The target is an acyl-CoA thioesterase from Gammaproteobacteria: MLHRSFDEARCQLNGKDEHMNALGGVHGGVIFSLADIAFAMACNAGDAPYTGLQADIRYMSGAKDRVLIATATKVGSSKKFAHYEVLITDGLNNRVALFTSTCYRLAP

The starting binder is a nanobody (VHH): QLQLVESGGGLVQAGGSMRLSCAASGTIIDYIMGWHRQAPGKQRELVAKIFRLVTTYDDSVKGRFTISRDNTKNTVYLQMNSLKVEDTAVYYCAAQNYYNNRLKYWGQGTQVTVSS

In silico complex, binder last:
Amino acid sequence: MLHRSFDEARCQLNGKDEHMNALGGVHGGVIFSLADIAFAMACNAGDAPYTGLQADIRYMSGAKDRVLIATATKVGSSKKFAHYEVLITDGLNNRVALFTSTCYRLAP
Amino acid sequence: QLQLVESGGGLVQAGGSMRLSCAASGTIIDYIMGWHRQAPGKQRELVAKIFRLVTTYDDSVKGRFTISRDNTKNTVYLQMNSLKVEDTAVYYCAAQNYYNNRLKYWGQGTQVTVSS
Repeated sequence: MLHRSFDEARCQLNGKDEHMNALGGVHGGVIFSLADIAFAMACNAGDAPYTGLQADIRYMSGAKDRVLIATATKVGSSKKFAHYEVLITDGLNNRVALFTSTCYRLAP
Repeated sequence: QLQLVESGGGLVQAGGSMRLSCAASGTIIDYIMGWHRQAPGKQRELVAKIFRLVTTYDDSVKGRFTISRDNTKNTVYLQMNSLKVEDTAVYYCAAQNYYNNRLKYWGQGTQVTVSS
């Protein structure tokens, strides 16, 4: 099997009522989950198996609509580690959150 | 082992529509499901992925193709609209477990041919 190396993933979530917090914003846990899924989709584009070592999220602003877009980008790597940033925007292109994560390559 | 069987391919005129199906032999809820394609002489490339409610698309198909899944039927679909000659390829279904990325499976592919 041949496939392209993939350093970026853009993922979308259309929010539902169960994704909303009591103030009418998108729940922070939903934003984290979207970011982690985008990270996994970007990490798993390569052939080597990974395990996640850390995740961090900075919630910057509330989403102004229910559409969330997560854009995962590899920002650095070494033999064993790959480092990603995931920018979360809403459907109006407001910057909602910045997620970072590092995965560790399980293969020798 | 998860087996994946693609269907729905064939010949279609440019501007037309086609729906591909991928039937899985087991439960797909924990898998990132995806469609890839390989045109003659080219490398296999990502078309779309779906996990739960989250989707991603290659820029060349965004707005024209829609990936969806039916977990009760263990089936993934690719609705392809506004087809172009450059969409001609063998389309492959793929599954990768979200929690254990060593569990990765591919179908055998279905041919899609778009004529001008």

The site centered on a helical stretch of the target carrying Leu34, Asp36, Ile37, Ala40, Met41 and Asn44. It was flanked by the strand from Ala9 to Asn14 and by a patch including Gly46, Pro49, Tyr50 and Leu106. The starting nanobody used CDR2 against the strand and helix, CDR1 against Met41, and CDR3 against the helix and the Pro49 region.

Numbering is sequential along each chain and follows no antibody scheme. All structures and outcomes here are model predictions, not experimental results.

## Step 1: Position 101

Mutating the binder's asparagine 101 to proline gave a large predicted gain. In CDR3, Asn101 had hydrogen-bonded to target Asn44 and the Tyr50 backbone while resting against Asn44 and Pro49. Proline gave up both bonds and settled against Pro49, Tyr50 and Leu106. Elsewhere, framework Leu46 lost contact with target Phe6.

A compact nonpolar ring plausibly suited this patch, and it may also have stiffened the loop. Pro101 was carried forward.

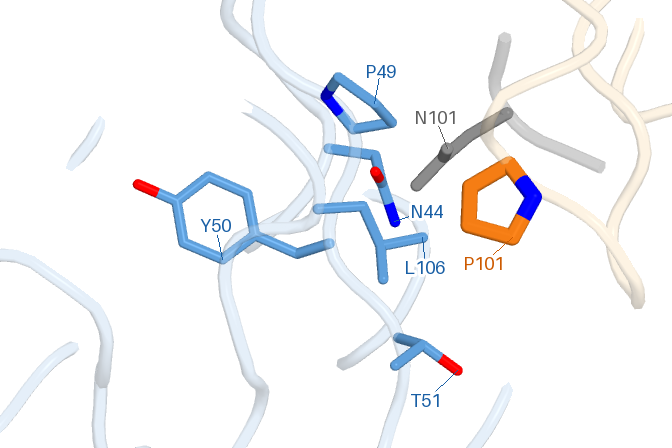
Asparagine 101 to proline near target Asn44, Pro49, Tyr50 and Leu106, with the old side chain gray, the new one orange and target residues blue. Each close-up shows one of several predicted models, with close polar atoms joined by dashes; some don't hold up in repeat predictions, and the text doesn't count them.

## Step 2: Position 51

Changing phenylalanine 51 to lysine in CDR2 caused a large predicted loss. Phe51 had lain against target Ile37, and a charged amine is a poor substitute for a ring beside a hydrocarbon side chain. That explanation is only an inference, since the variant could not be placed reliably on the target.

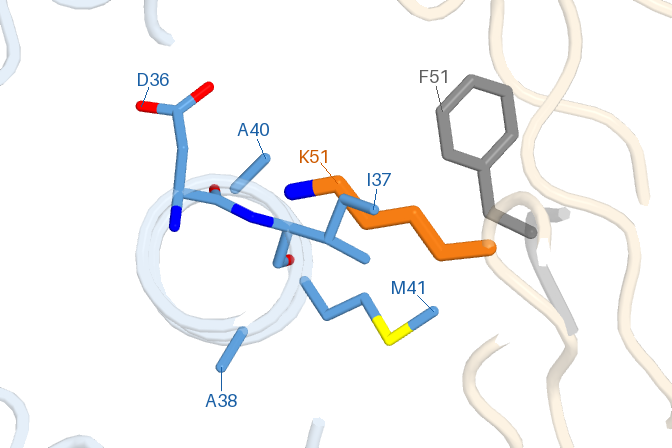
Phenylalanine 51 to lysine, laid onto the earlier design's pose, near target Ile37, Ala40 and Met41.

## Step 3: Positions 53 and 55

Two CDR2 mutations, leucine 53 to asparagine and threonine 55 to tyrosine, together produced a predicted gain. Leu53 had contacted target Leu13 and Lys16, whereas asparagine only brushed the area. Tyr55 lay against target Arg10, and the backbone hydrogen bond at that position moved from Gln12 to Arg10. Binder Thr56 lost its contact with target Cys11.

The loop appeared to have slid along the strand, though neither mutation could be credited alone. Both entered the best design so far.

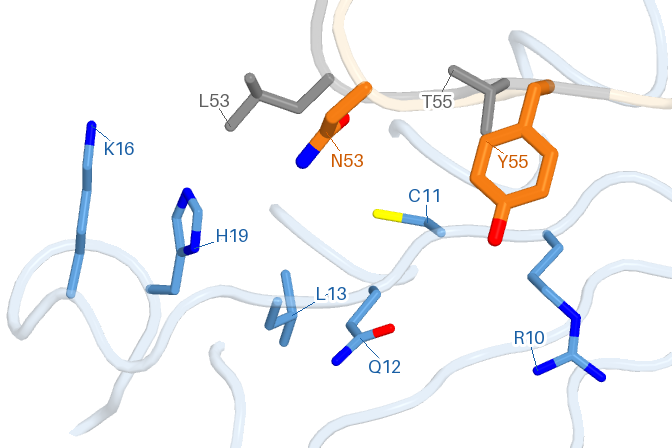
Leucine 53 to asparagine and threonine 55 to tyrosine, with target Arg10, Gln12, Leu13 and Lys16.

## Step 4: Positions 53 and 56

A predicted gain followed from asparagine 53 to glycine with threonine 56 to methionine. Position 53 remained at the fringe of the interface. Thr56 had hydrogen-bonded to the target's Glu8 backbone, while methionine reached Ala9, Cys11 and Met41, a nonpolar group that should suit its flexible side chain. Binder Val54 also picked up target Leu13, and binder Tyr55 gained a hydrogen bond to Asn14.

Both mutations were kept, so the best design so far carried Gly53, Tyr55, Met56 and Pro101. In it, the Tyr55 backbone paired with target Gln12.

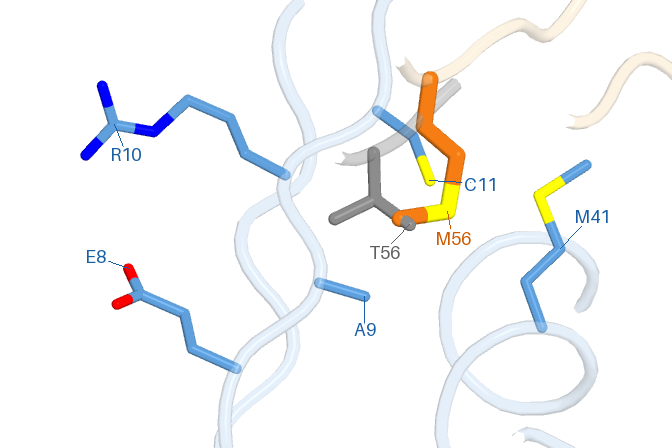
Threonine 56 to methionine beside target Glu8, Ala9, Cys11 and Met41.

## Step 5: Positions 51 and 55

Phenylalanine 51 to arginine, combined with tyrosine 55 to methionine, brought a large predicted loss. Arginine still reached target Ile37 but put a charge beside it. Met55 kept the backbone bond to target Gln12 while losing tyrosine's other contacts with Gln12 and Asn14. Binder Lys104 also lost its hydrogen bond to the target's Gly46 backbone. Either mutation, or both, could have been responsible.

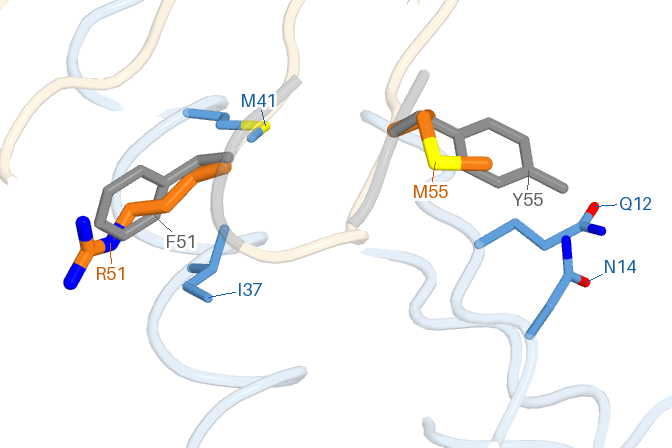
Tyrosine 55 to methionine and phenylalanine 51 to arginine, with target Gln12, Asn14, Ile37 and Met41.

## Step 6: Positions 55 and 102

Pairing tyrosine 55 to alanine with arginine 102 to serine led to a predicted loss. Ala55 retained only the backbone bond to target Gln12. In CDR3, Arg102 had leaned on target Leu106, which the shorter serine hardly reached. Both mutations removed contact surface, and this step could not separate their costs.

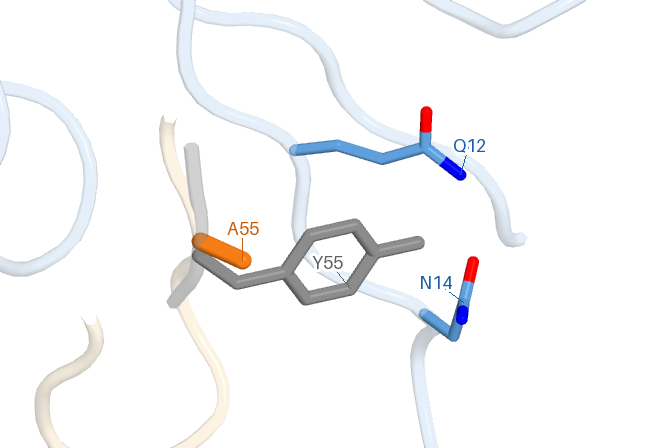
Tyrosine 55 to alanine opposite target Gln12 and Asn14.

## Step 7: Positions 53 and 104

With glycine 53 to proline and lysine 104 to serine, the result was a predicted loss. Pro53 contacted target Leu13, but its neighbor Val54 stopped doing so. In CDR3, Ser104 did not replace lysine's bond to the target's Gly46 backbone, although binder Arg102 gained one to the Leu106 backbone. Proline may have constrained CDR2 awkwardly, or the missing lysine bond may have mattered.

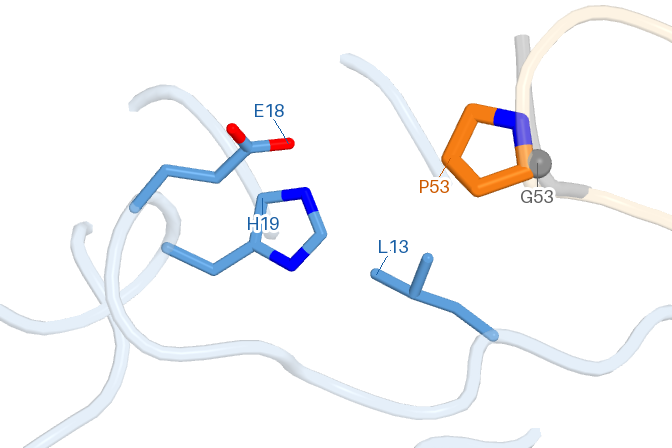
Glycine 53 to proline near target Leu13, Glu18 and His19.

## Step 8: Positions 32 and 49

Isoleucine 32 to tryptophan in CDR1 plus lysine 49 to aspartate in CDR2 came out as a predicted loss. Both original residues had touched target Met41, and Lys49 had also hydrogen-bonded to its backbone. The pose shifted, with Trp32 meeting target Arg4, Ala40 and Asn44, and Asp49 forming a salt bridge with Arg4.

Other new contacts appeared, but binder Met56 lost Ala9 and Met41, and binder Gln96 lost its bond to Asn44. The new interactions apparently did not repay the weaker hold on Met41.

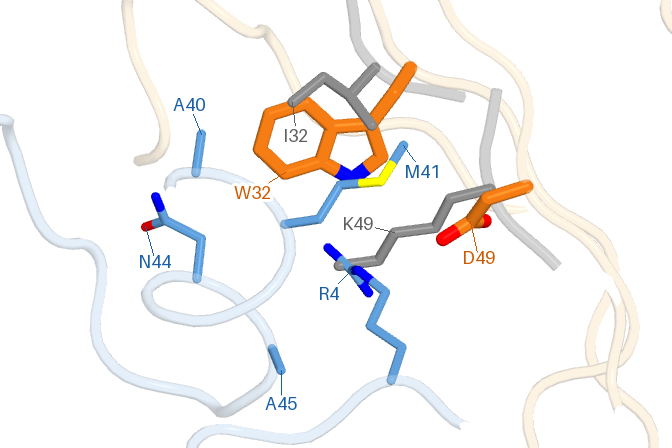
Isoleucine 32 to tryptophan and lysine 49 to aspartate, with target Arg4, Ala40, Met41 and Asn44.

## Step 9: Positions 53 and 54

Mutating glycine 53 to phenylalanine and valine 54 to glutamate gave a large predicted loss. Phe53 added contacts with target Leu13, Lys16 and His19. Val54 had sat among target Cys11, Leu13, Leu34 and Ile37. Glutamate kept only the last two, adding a hydrogen bond to the Leu34 backbone.

Burying a carboxylate among nonpolar residues is usually expensive because it must shed water. That is a plausible cause, though phenylalanine may have contributed.

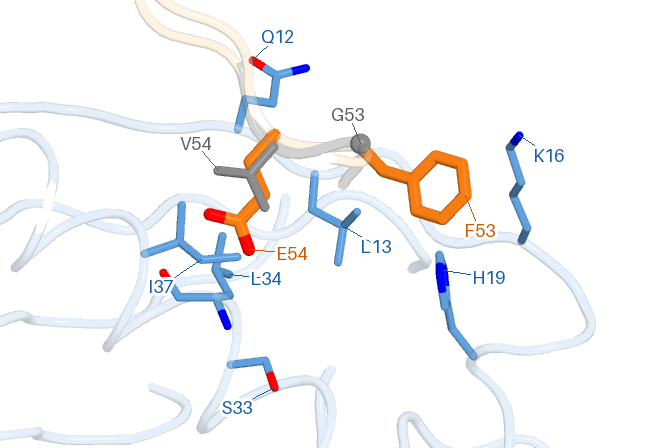
Valine 54 to glutamate and glycine 53 to phenylalanine, with target Leu13, Lys16, His19, Leu34 and Ile37.

## Step 10: Positions 55 and 101

Tyrosine 55 to phenylalanine together with proline 101 to leucine yielded a predicted loss. Phe55 kept the backbone bond and lay against target Gln12 and Asn14, without tyrosine's side-chain hydrogen bonds. Leu101 held on to target Tyr50 but exchanged Pro49 for Asn44. The pair removed both a hydroxyl and a backbone constraint, so this step alone could not assign the cost.

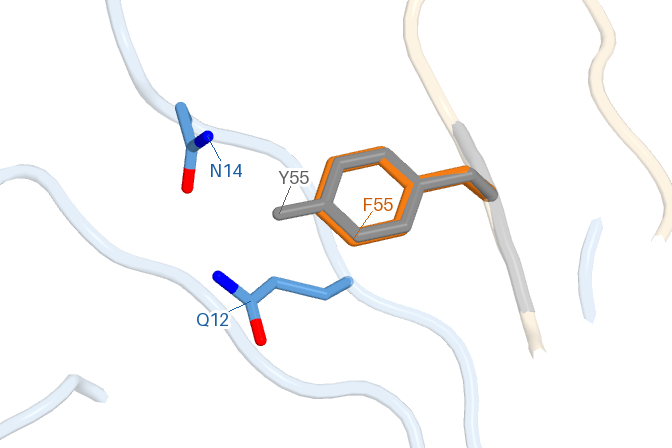
Tyrosine 55 to phenylalanine in the double mutant, beside target Gln12 and Asn14.

## Step 11: Position 50

Changing isoleucine 50 to tryptophan left the prediction essentially unchanged. Either side chain at this CDR2 position only grazed target Met41, which probably explains why the extra bulk mattered so little. Binder Pro101 picked up target Leu106 without evident benefit, and Ile50 stayed.

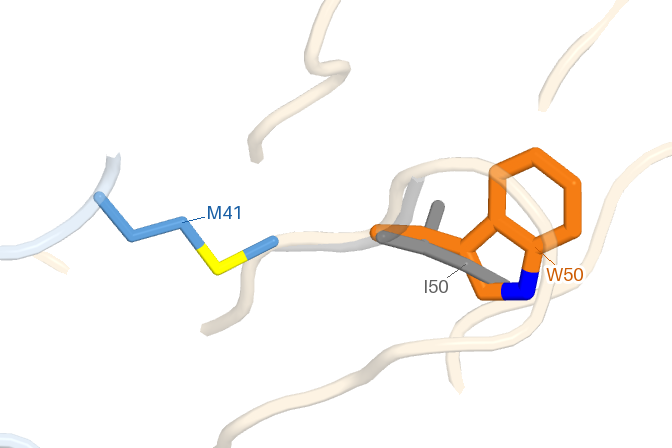
Isoleucine 50 to tryptophan near target Met41.

## Step 12: Position 55

On its own, tyrosine 55 to phenylalanine made no appreciable predicted difference. The ring covered target Gln12 and Asn14 and the backbone bond survived. The side-chain hydrogen bonds disappeared, as did the bond from binder Gln96 to target Asn44.

The hydroxyl therefore seemed dispensable, which pointed to Leu101 as the likely problem in step 10. The best design so far kept Tyr55.

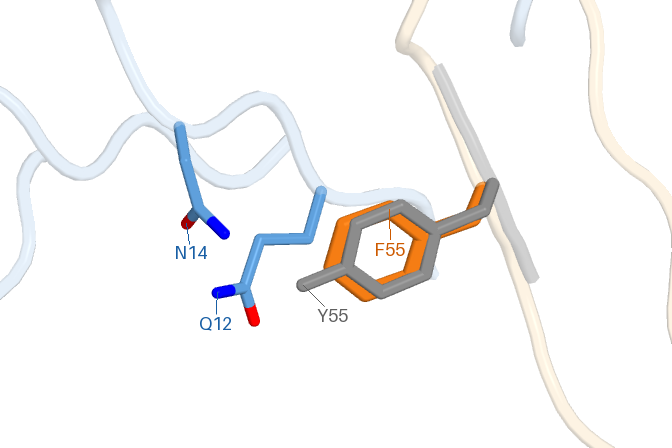
Tyrosine 55 to phenylalanine alone, beside target Gln12 and Asn14.

## Step 13: Position 98

The CDR3 mutation tyrosine 98 to isoleucine resulted in a predicted loss. Tyr98 had hydrogen-bonded to target Asp36 while covering Ile37 and Ala40, and isoleucine reached only Ala40. New contacts from binder Pro101 and Arg102 to target Leu106 did not compensate. This part of the helix seemed to favor a long aromatic side chain with a polar tip.

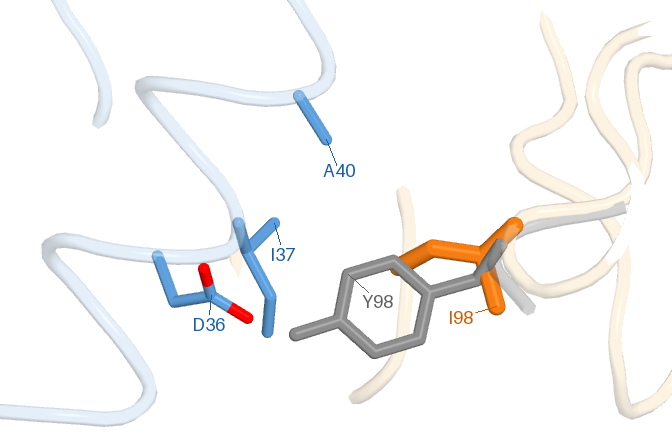
Tyrosine 98 to isoleucine with target Asp36, Ile37 and Ala40.

## Step 14: Position 53

Taking glycine 53 to leucine, the starting residue, produced a predicted loss. Leucine contacted target Leu13 and Lys16, but binder Val54 lost Leu13, as it had with proline at 53. Glycine may allow a loop shape that seats Val54 better. Here, more direct contact from one residue did not make a better design.

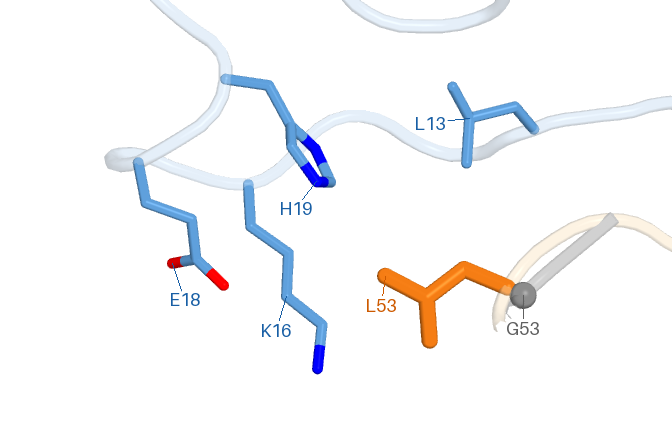
Glycine 53 to leucine near target Leu13, Lys16, Glu18 and His19.

## Step 15: Positions 51 and 56

For phenylalanine 51 to glutamate with methionine 56 to leucine, the outcome was a predicted loss. Glu51 still touched target Ile37. Leu56 retained target Cys11 and Met41 but traded Ala9 for Arg4. The effects were not separated, although every variant with a charge at 51 fared worse, consistent with Ile37 preferring a nonpolar partner.

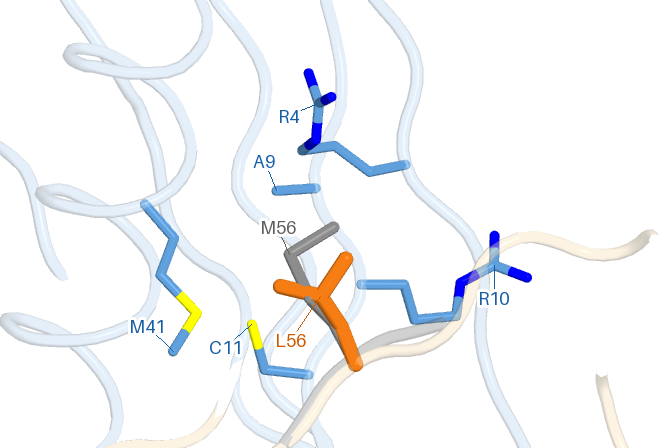
Methionine 56 to leucine among target Arg4, Ala9, Cys11 and Met41.

## Step 16: Positions 52 and 96

Arginine 52 to isoleucine in CDR2 and glutamine 96 to leucine in CDR3 added up to a predicted loss. Ile52 made contact with target Ile37, which arginine had only skimmed. Leu96 stayed against target Asn44 but could not hydrogen-bond to it. That bond also vanished in step 12 at no evident cost, so the contacts did not fully explain this result.

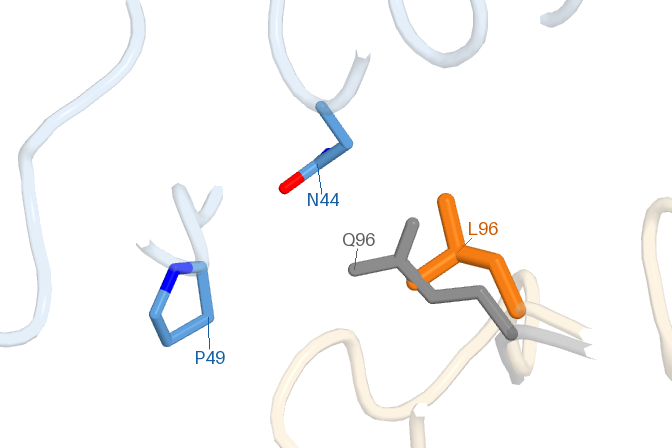
Glutamine 96 to leucine beside target Asn44 and Pro49.

## Step 17: Position 102

Switching arginine 102 to aspartate gave neither a clear predicted gain nor a loss. Arginine's contact with target Leu106 gave way to faint contact with Pro49 and Leu106. Tolerance of a shorter, oppositely charged residue suggested that position 102 contributed little, making Ala55 the likelier cause in step 6. Arg102 was retained.

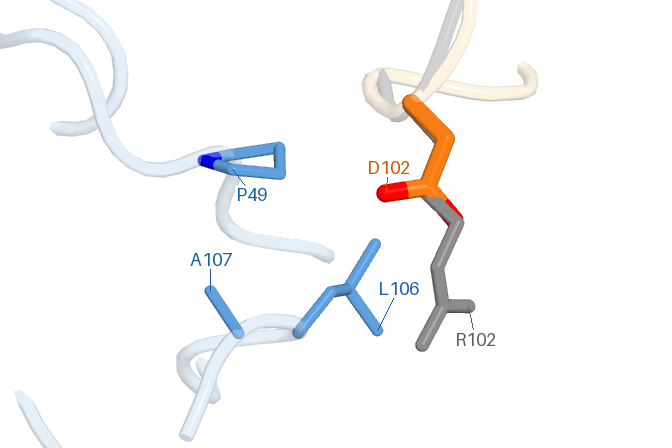
Arginine 102 to aspartate near target Pro49, Leu106 and Ala107.

## Step 18: Position 101

Mutating proline 101 to tyrosine caused a predicted loss. Tyrosine kept target Pro49 and Tyr50 and added Asn44 and Thr51, while binder Gln96 lost its bond to Asn44. Asparagine, leucine and tyrosine all reached Asn44, and all appeared in designs that trailed their proline counterparts. Proline's compact shape or rigidity probably mattered more than the amount of contact.

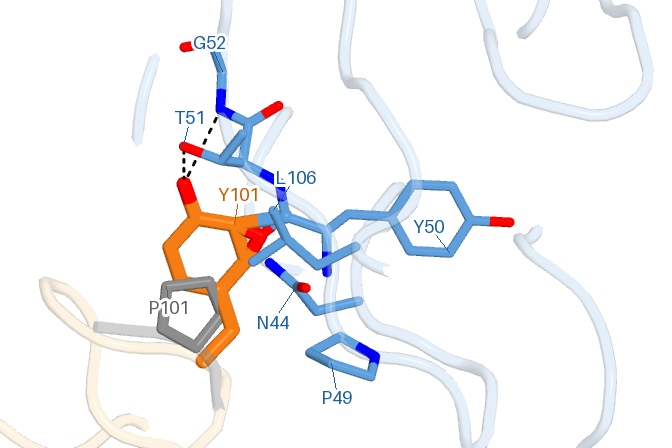
Proline 101 to tyrosine with target Asn44, Pro49, Tyr50 and Thr51.

## The best design and what the target favors

The best design overall came from step 4, a large predicted gain over the start with a confidently modelled interface. Its net mutations were leucine 53 to glycine, threonine 55 to tyrosine, threonine 56 to methionine and asparagine 101 to proline.

Final sequence: QLQLVESGGGLVQAGGSMRLSCAASGTIIDYIMGWHRQAPGKQRELVAKIFRGVYMYDDSVKGRFTISRDNTKNTVYLQMNSLKVEDTAVYYCAAQNYYNPRLKYWGQGTQVTVSS

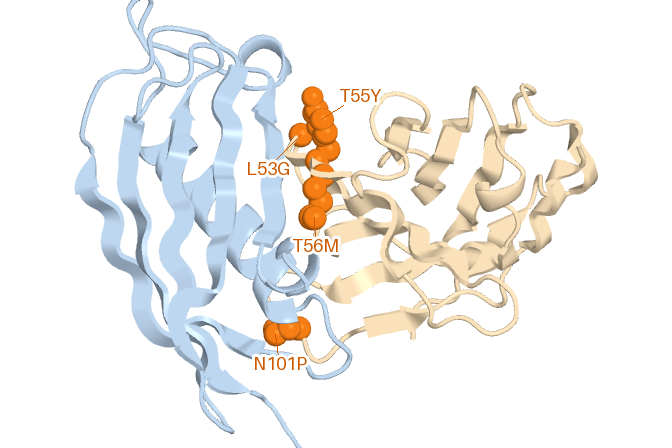
The whole final complex, with the target pale blue, the binder pale orange and side chains that differ from the start as orange spheres.

The predictions favor a nonpolar CDR2 core, with binder Phe51 on target Ile37, Val54 among Cys11, Leu13, Leu34 and Ile37, and Met56 spanning Ala9, Cys11 and Met41. Binder Ile32 and Lys49, tested only as a pair, complete the hold on Met41. Along the target strand, the preference is for glycine at binder position 53 and an aromatic ring at 55, either tyrosine or phenylalanine.

In CDR3, the predictions favor Tyr98 against target Asp36, Ile37 and Ala40, and Pro101 against Pro49 and Tyr50. Binder Gln96 and Lys104 supply hydrogen bonds whose individual value was not isolated, while positions 50 and 102 look tolerant. They argue against charges at 51 or 54, bulk at 53, replacing the rings at 98 or 101, and giving up target Met41 for contacts at the edge of the site.